# A nanobody against RlpA, one mutation at a time

The surface this nanobody covers on RlpA, a bacterial endolytic peptidoglycan transglycosylase, combines short helical stretches, loops and a little strand. It presents aromatic rings, charged side chains and exposed backbone. The structures here are models, so every effect on binding is a prediction rather than a measurement.

The target's sequence: MRLILLTLLSLTLTACSTFGPGSSDEGLASYYGSRHHGKKTASGEPFNQYALTAAHRTLPFGSKVRVTNLRNNKSVVVRINDRGPHVRKRIIDLSFQAAKDLDMLHDGVAPVRLQPLN

The starting nanobody: EVQLVESGGGLVEAGGSLRLSCVASGLTSDDYSMAWFRQVPGQEREFVSHIIWGHKYTYYADSVKGRFTISRDNAKNAMYLQMNELKPDDTAVYYCAAVVGLGYKFSDPENYDFWGQGTQVTVSS

This is the structural model for those sequences.
């Protein structure tokens, strides 16, 4: 029940730290290796590791998504141009540039929250 | 076949500097990572620094940040660790390590497939 989140929002401006794990918009992000650069994505667009793009299982190609790294609260907006990942708990595969902007390259994977932007 | 050969260890006074080298052969991809680890006898290997080769991305353990600099030379296929302001606590065997691919926790020695022989660094007070 989301009563706890509503209570924290009404009492303080610092309620964001109560996000629960395991929601459908939270999961692990990883990123592509450089050998994928130039290869065709599922959208037909060549993968460009320096562009802000990502793979997602179901979001429409061309969708913009804000990705927030939950370890450091950095965010980046990516465009969906590929499909995957198909590994349990991983919900998005980022371009190298997006992962760099999230400061997650050292960790390899990061817990993230996704916010589709209409 | 991947081979890593370290050099540059030795004895140095506290406050001094030393430069370690790791020459790599057999790495054929721009998406590999190389790292320095160090080990004191009876302790587990400690992460020092890593570099993602194709992207010049570098990262440092807090204990060495600001004193150590990792770098590369593509022409020589070599990685370096410049160690400045050395302290007795930096005394250890230093190891070069490599892995092909990205998406690893690079501070975890279990994620590296290739290792050098180690080079001793001794910092006297």
């Amino acid at each position: 029940m989301r009563l706890i989140l509503l209570t924290l929002l009404s009492l303080t401006l610092t309620a964001c730290s109560t996000f629960g794990p395991g929601s459908s918009d939270e999961g692990l992000a990883s990123y592509y290796g450089s050998r994928h650069h130039g290869k065709k994505t599922a959208s037909g667009e060549p993968f460009n590791q320096y562009a802000l793009t990502a793979a997602h299982r179901t979001l429409p190609f061309g969708s913009k998504v804000r990705v927030t790294n939950l370890r450091n609260n950095k965010s980046v907006v990516v465009r969906i141009n590929d499909r995957g990942p198909h590994v349990r708990k991983r919900i998005i595969d980022l371009s190298f540039q997006a992962a760099k902007d999230l400061d997650m390259l050292h960790d390899g994977v990061a817990p993230v929250r996704l916010q589709p932007l209409n | 076949e991947v081979q890593l050969v370290e050099s540059g260890g030795g004895l140095v006074e506290a406050g001094g500097s030393l430069r370690l080298s790791c020459v790599a052969s057999g790495l054929t991809s721009d998406d590999y990572s190389m790292a320095w680890f160090r080990q004191v006898p009876g302790q587990e290997r400690e992460f020092v620094s890593h570099i993602i080769w194709g992207h010049k991305y570098t990262y440092y353990a807090d204990s060495v940040k600001g004193r150590f600099t990792i770098s590369r030379d593509n022409a020589k296929n070599a990685m370096y660790l410049q160690m400045n302001e050395l302290k007795p606590d930096d005394t250890a065997v230093y190891y070069c390590a490599a892995v092909v691919g990205l998406g690893y926790k690079f501070s975890d020695p279990e994620n590296y497939d290739f290792w050098g022989q180690g080079t001793q660094v001794t910092v006297s007070s």

Numbering runs sequentially along each chain, not by an antibody scheme. Each round mutates one binder residue in the baseline, the best design so far.

## The CDR1 and CDR3 loops

Would glutamate in place of Asp31, in CDR1, weaken binding? Yes, the prediction is worse. Aspartate rests against the target's Ser34 and forms a salt bridge with its Arg35. Glutamate keeps the charge, yet the variant finds no reliable pose, and the contacts do not say why.

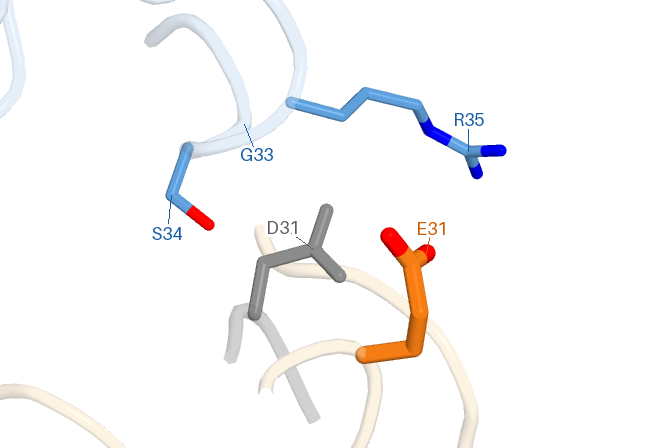
Glutamate in place of Asp31 near the target's Ser34 and Arg35, with the old side chain gray, the new one orange and the target blue. Throughout, dashed lines are the polar contacts of just the one model drawn; a bond that most other predictions lack is treated as absent in the text.

Does isoleucine in place of Gly103, in CDR3, impair binding? It is predicted to. Glycine only grazes the target's Tyr31, Gly108 and Val109, and the variant's placement is uncertain. A branched side chain may crowd the spot or restrict the loop's backbone.

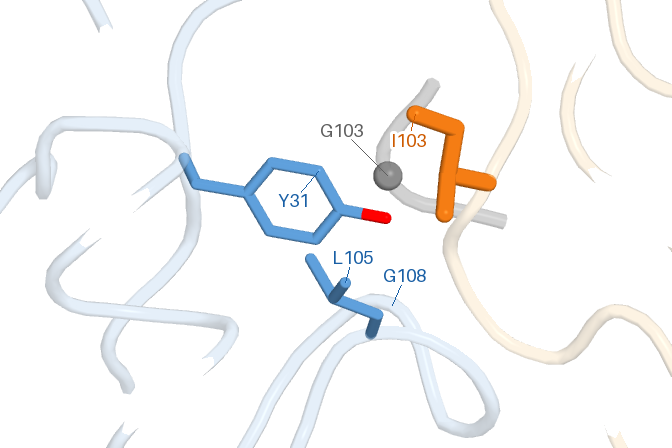
Isoleucine in place of Gly103, with the target's Tyr31, Leu105 and Gly108.

What does arginine in place of Lys105, also in CDR3, do to affinity? It reduces predicted affinity. Lysine brushes the target's His106, Asp107 and Gly108, while arginine yields no dependable complex. Both are positive, so the broader arginine tip may be the difficulty.

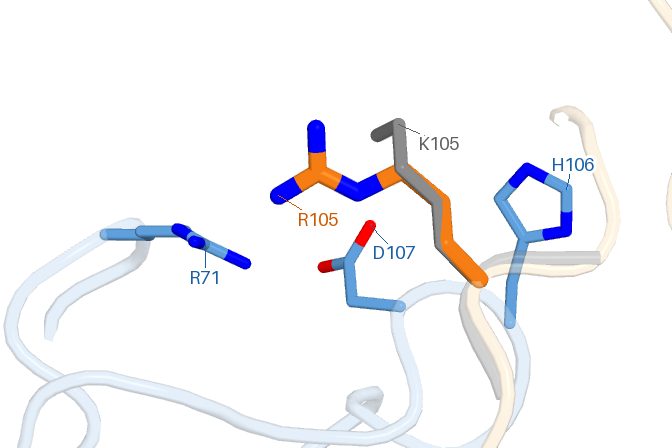
Arginine in place of Lys105, with the target's Arg71, His106 and Asp107.

## Around the target's Leu105 and His106

Which binds more strongly, the baseline or a variant with serine in place of Ile52, in CDR2? The models favor the baseline. Isoleucine lies against the target's Leu105, a pairing of two greasy side chains. Small, polar serine probably cannot replace it, and no clear pose emerges.

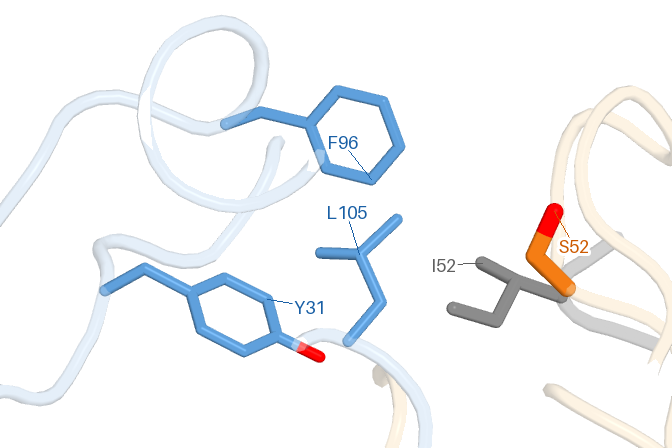
Serine in place of Ile52, with the target's Tyr31, Phe96 and Leu105.

Does binding survive arginine in place of Tyr59, in CDR2, intact? No, it is expected to weaken. Tyrosine packs against the target's His106, whereas the variant cannot be placed with confidence. A flexible, charged chain may make a poorer partner for histidine than a flat ring.

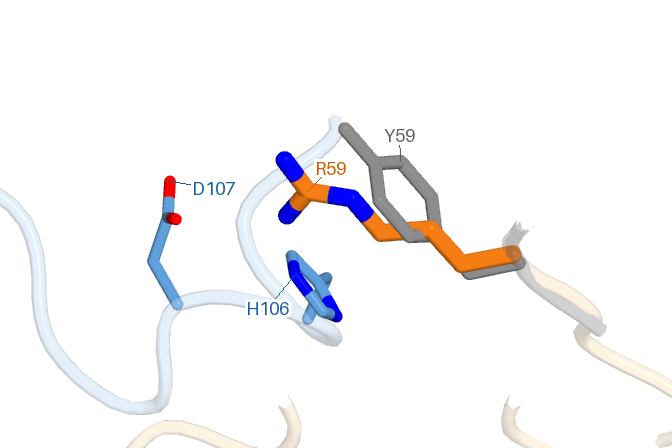
Arginine in place of Tyr59, with the target's His106 and Asp107.

Should we expect poorer binding with tryptophan in place of Phe106, in CDR3? Yes, the models rank it lower. Phenylalanine leans on the target's His106, and their backbones share a hydrogen bond. Tryptophan leaves the pose in doubt, perhaps because its double ring is too large.

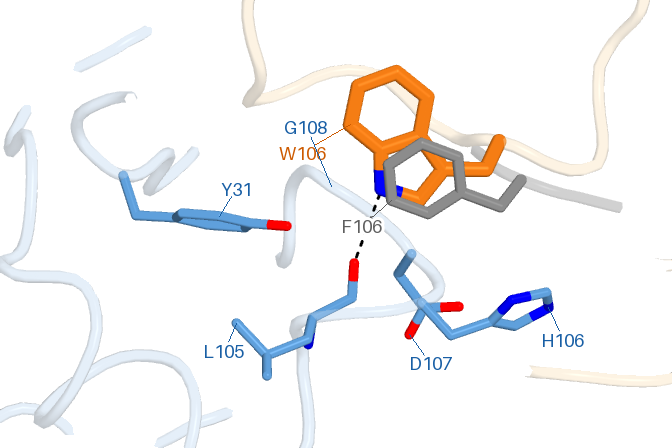
Tryptophan in place of Phe106, with the target's Tyr31, Leu105 and His106.

Is proline in place of Tyr104, in CDR3, harmful to binding? The prediction says so. Tyr104 makes a backbone hydrogen bond with the target's Gly108. Proline lacks an amide hydrogen and stiffens the chain, either of which could explain why no convincing pose remains.

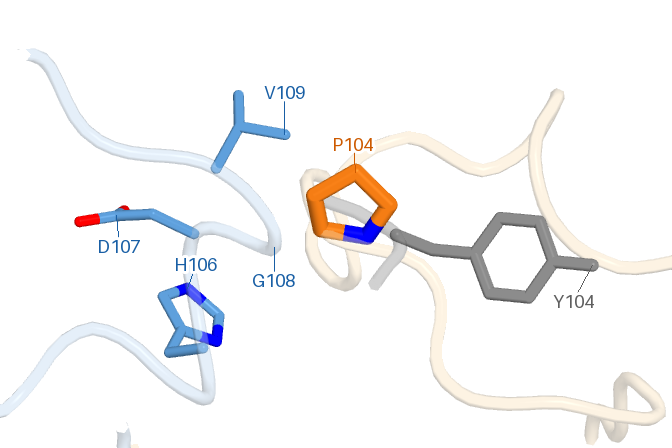
Proline in place of Tyr104, with the target's Asp107, Gly108 and Val109.

## CDR2 and its CDR1 neighbor

What happens to affinity with glycine in place of Lys56, in CDR2? Predicted affinity rises, and Gly56 joins the baseline. Neither residue touches the target steadily. Elsewhere, the binder's Ser107 gains a hydrogen bond to the target's His106, while the binder's Phe106 stops packing against that histidine. Glycine may ease the turn in CDR2, but the contacts offer no direct explanation.

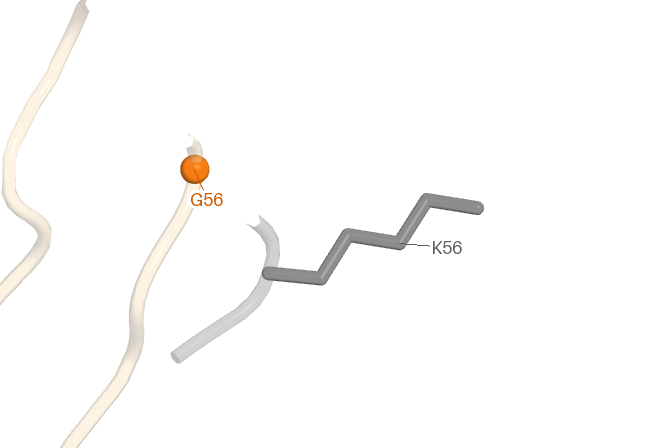
Glycine in place of Lys56, with no target residue near enough to draw.

How does threonine in place of Ile52 rank against this baseline? Its predicted binding is far weaker. Isoleucine now only skims the target's Tyr31 and Leu105, yet threonine gives no trustworthy pose. Threonine keeps the branching, so together with serine it suggests that this position needs hydrophobic bulk.

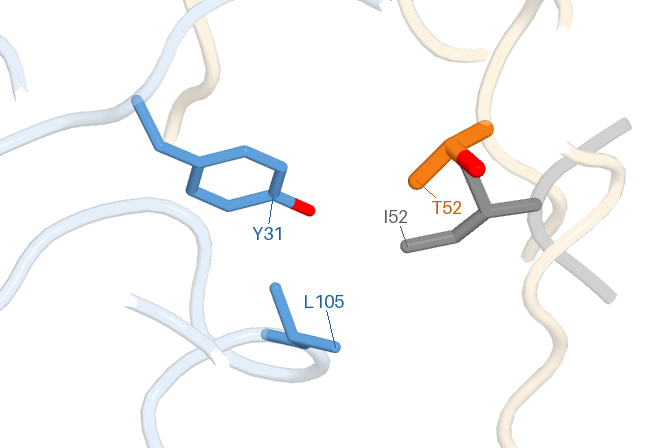
Threonine in place of Ile52, with the target's Tyr31 and Leu105.

Does binding hold up with phenylalanine in place of His55, in CDR2? Yes, it improves in the models, and Phe55 is carried forward. Histidine packs against the target's Ser34 and Phe96 and hydrogen-bonds to its Gln49. Phenylalanine gives up that bond but packs against all three, plus the target's Tyr31 and Gly33. A broad nonpolar ring seems to suit this partly aromatic patch.

Elsewhere, the binder's Ile52 settles onto the target's Leu105, and its Lys105 forms a salt bridge with the target's Asp107. Its Leu102 no longer packs against the target's Gly33.

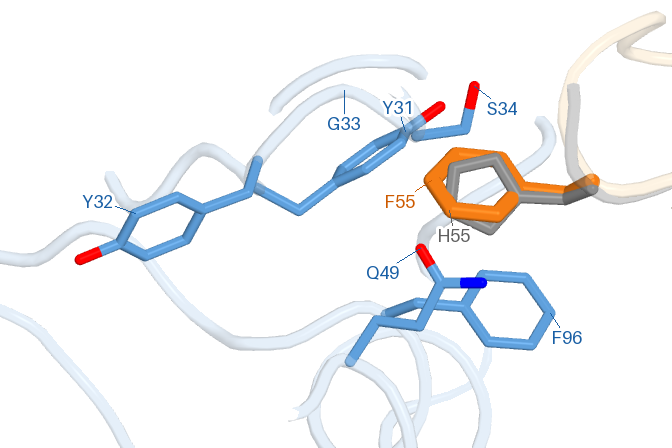
Phenylalanine in place of His55, with the target's Tyr31, Gly33, Ser34, Gln49 and Phe96.

On this baseline, does glutamate in place of Asp31 bind more poorly? No, predicted binding is comparable, and aspartate stays. Both touch the target's Gly33 and hydrogen-bond to the backbone of its Ser34. Glutamate trades the salt bridge with the target's Arg35 for packing and a bond to that residue's backbone, and adds another bond to Ser34. The exchange appears to be even.

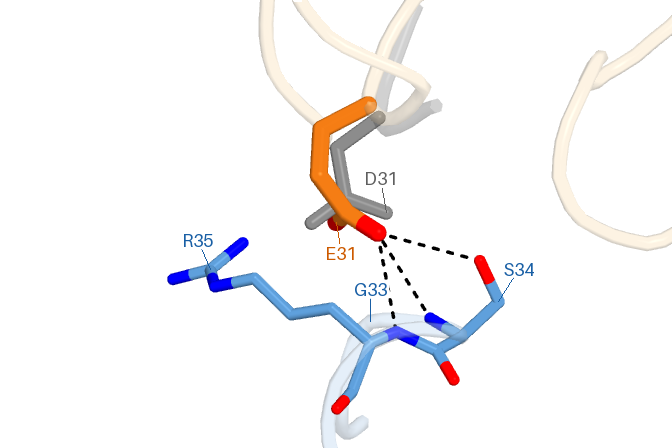
Glutamate in place of Asp31, with the target's Gly33, Ser34 and Arg35.

Does isoleucine in place of Phe55 impair binding? Yes, severely, according to the models. Phenylalanine spreads across the target's patch from Tyr31 to Phe96, while isoleucine produces no credible pose. Since histidine also packs here, a flat ring probably matters more than greasiness alone.

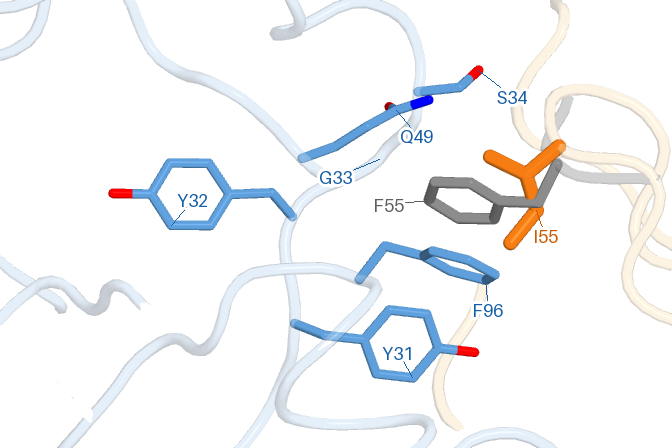
Isoleucine in place of Phe55, with the target's Tyr31, Ser34, Gln49 and Phe96.

## CDR3 and the CDR1 edge

What does leucine in place of Phe106 do to affinity? It raises predicted affinity, and Leu106 enters the baseline. Phenylalanine, which in this baseline again packs against the target's His106, also bonds to it backbone to backbone. Leucine keeps only the bond.

The binder's Tyr57 now packs against the target's Phe96 and Lys100, and its Lys105 swaps the salt bridge with the target's Asp107 for a backbone hydrogen bond. Its Ser107 loses the bond to the target's His106. Given the tryptophan result, a smaller side chain may let the loops seat better.

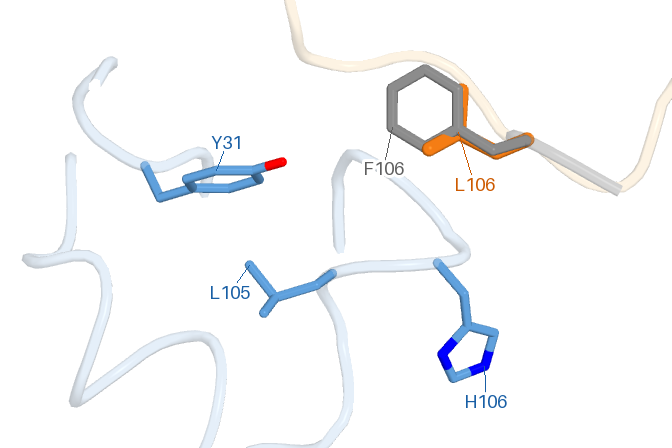
Leucine in place of Phe106, with the target's Tyr31, Leu105 and His106.

Which comes out ahead, serine in place of Gly103 or the baseline? The baseline, by a wide predicted margin. Glycine lightly touches the target's Gly108 and Val109, and serine only Gly108. So small a contact change hardly explains the drop. With isoleucine also faring worse, the loop may need glycine's backbone freedom or its lack of bulk.

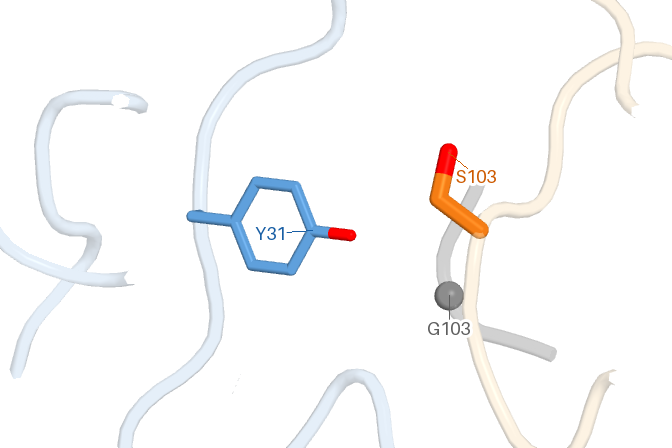
Serine in place of Gly103, with the target's Tyr31.

With Leu106 present, does binding survive glutamate in place of Asp31? Yes, it is predicted to be about the same, and aspartate remains. Both residues bond to the backbone of the target's Ser34 and form a salt bridge with its Arg35. Glutamate adds a second bond to Ser34 and packs against the target's Gly33 and Arg35, while the binder's Lys105 loses its backbone bond to the target's Asp107. More contacts need not mean a better design.

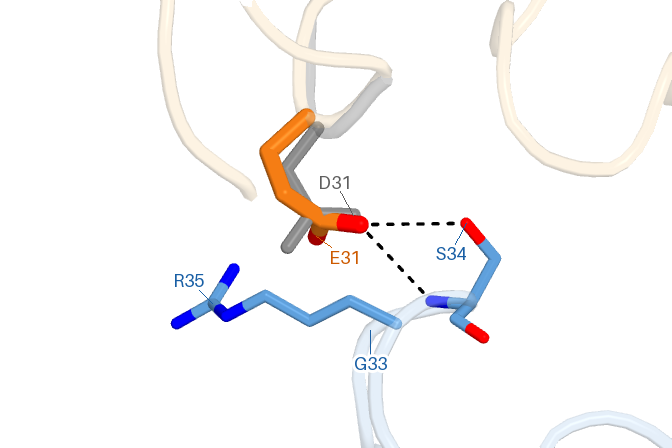
Glutamate in place of Asp31, beside the target's Gly33, Ser34 and Arg35.

Would serine in place of Asp30, in CDR1, weaken binding? No, the computed binding is comparable, and the baseline keeps Asp30. Aspartate only grazes the target's Ser34, whereas serine hydrogen-bonds to it. A bond at the rim may gain little over bonding to water.

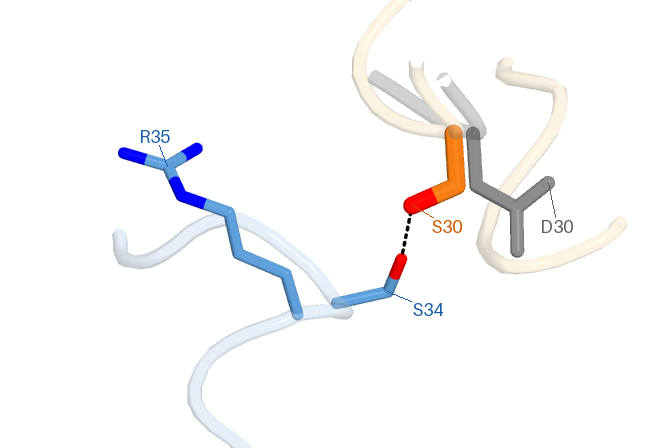
Serine in place of Asp30, with the target's Ser34 and Arg35.

## The whole interface

The best design carries Phe55, Gly56 and Leu106. Its modeled interface is confident, and it is predicted to bind far better than the start.

Its sequence: EVQLVESGGGLVEAGGSLRLSCVASGLTSDDYSMAWFRQVPGQEREFVSHIIWGFGYTYYADSVKGRFTISRDNAKNAMYLQMNELKPDDTAVYYCAAVVGLGYKLSDPENYDFWGQGTQVTVSS

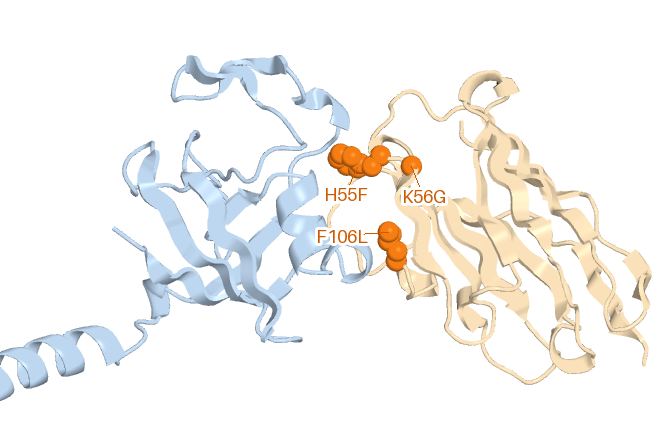
The final complex, with the target pale blue, the binder pale orange and the side chains that differ from the start as orange spheres.

So what does RlpA want from a binder? In CDR2, the predictions favor phenylalanine at 55 over the target's Tyr31 and Phe96 patch, glycine at 56, and hydrophobic Ile52 against the target's Leu105. The binder's Tyr57 covers the target's Phe96, Lys100 and Leu105, and its His50 and Tyr59 meet the target's His106, though positions 50 and 57 go untested.

In CDR3, they favor backbone hydrogen bonds from binder positions 104 to 106 to the target's Gly108, Asp107 and His106, with glycine at 103, lysine at 105 and leucine at 106. In CDR1, aspartate at 31 pairs with the target's Arg35, and glutamate does no better.

The models argue against small polar residues at binder position 52, isoleucine at 55, arginine at 59 or 105, proline at 104, tryptophan at 106, and even a side chain as small as serine's at 103.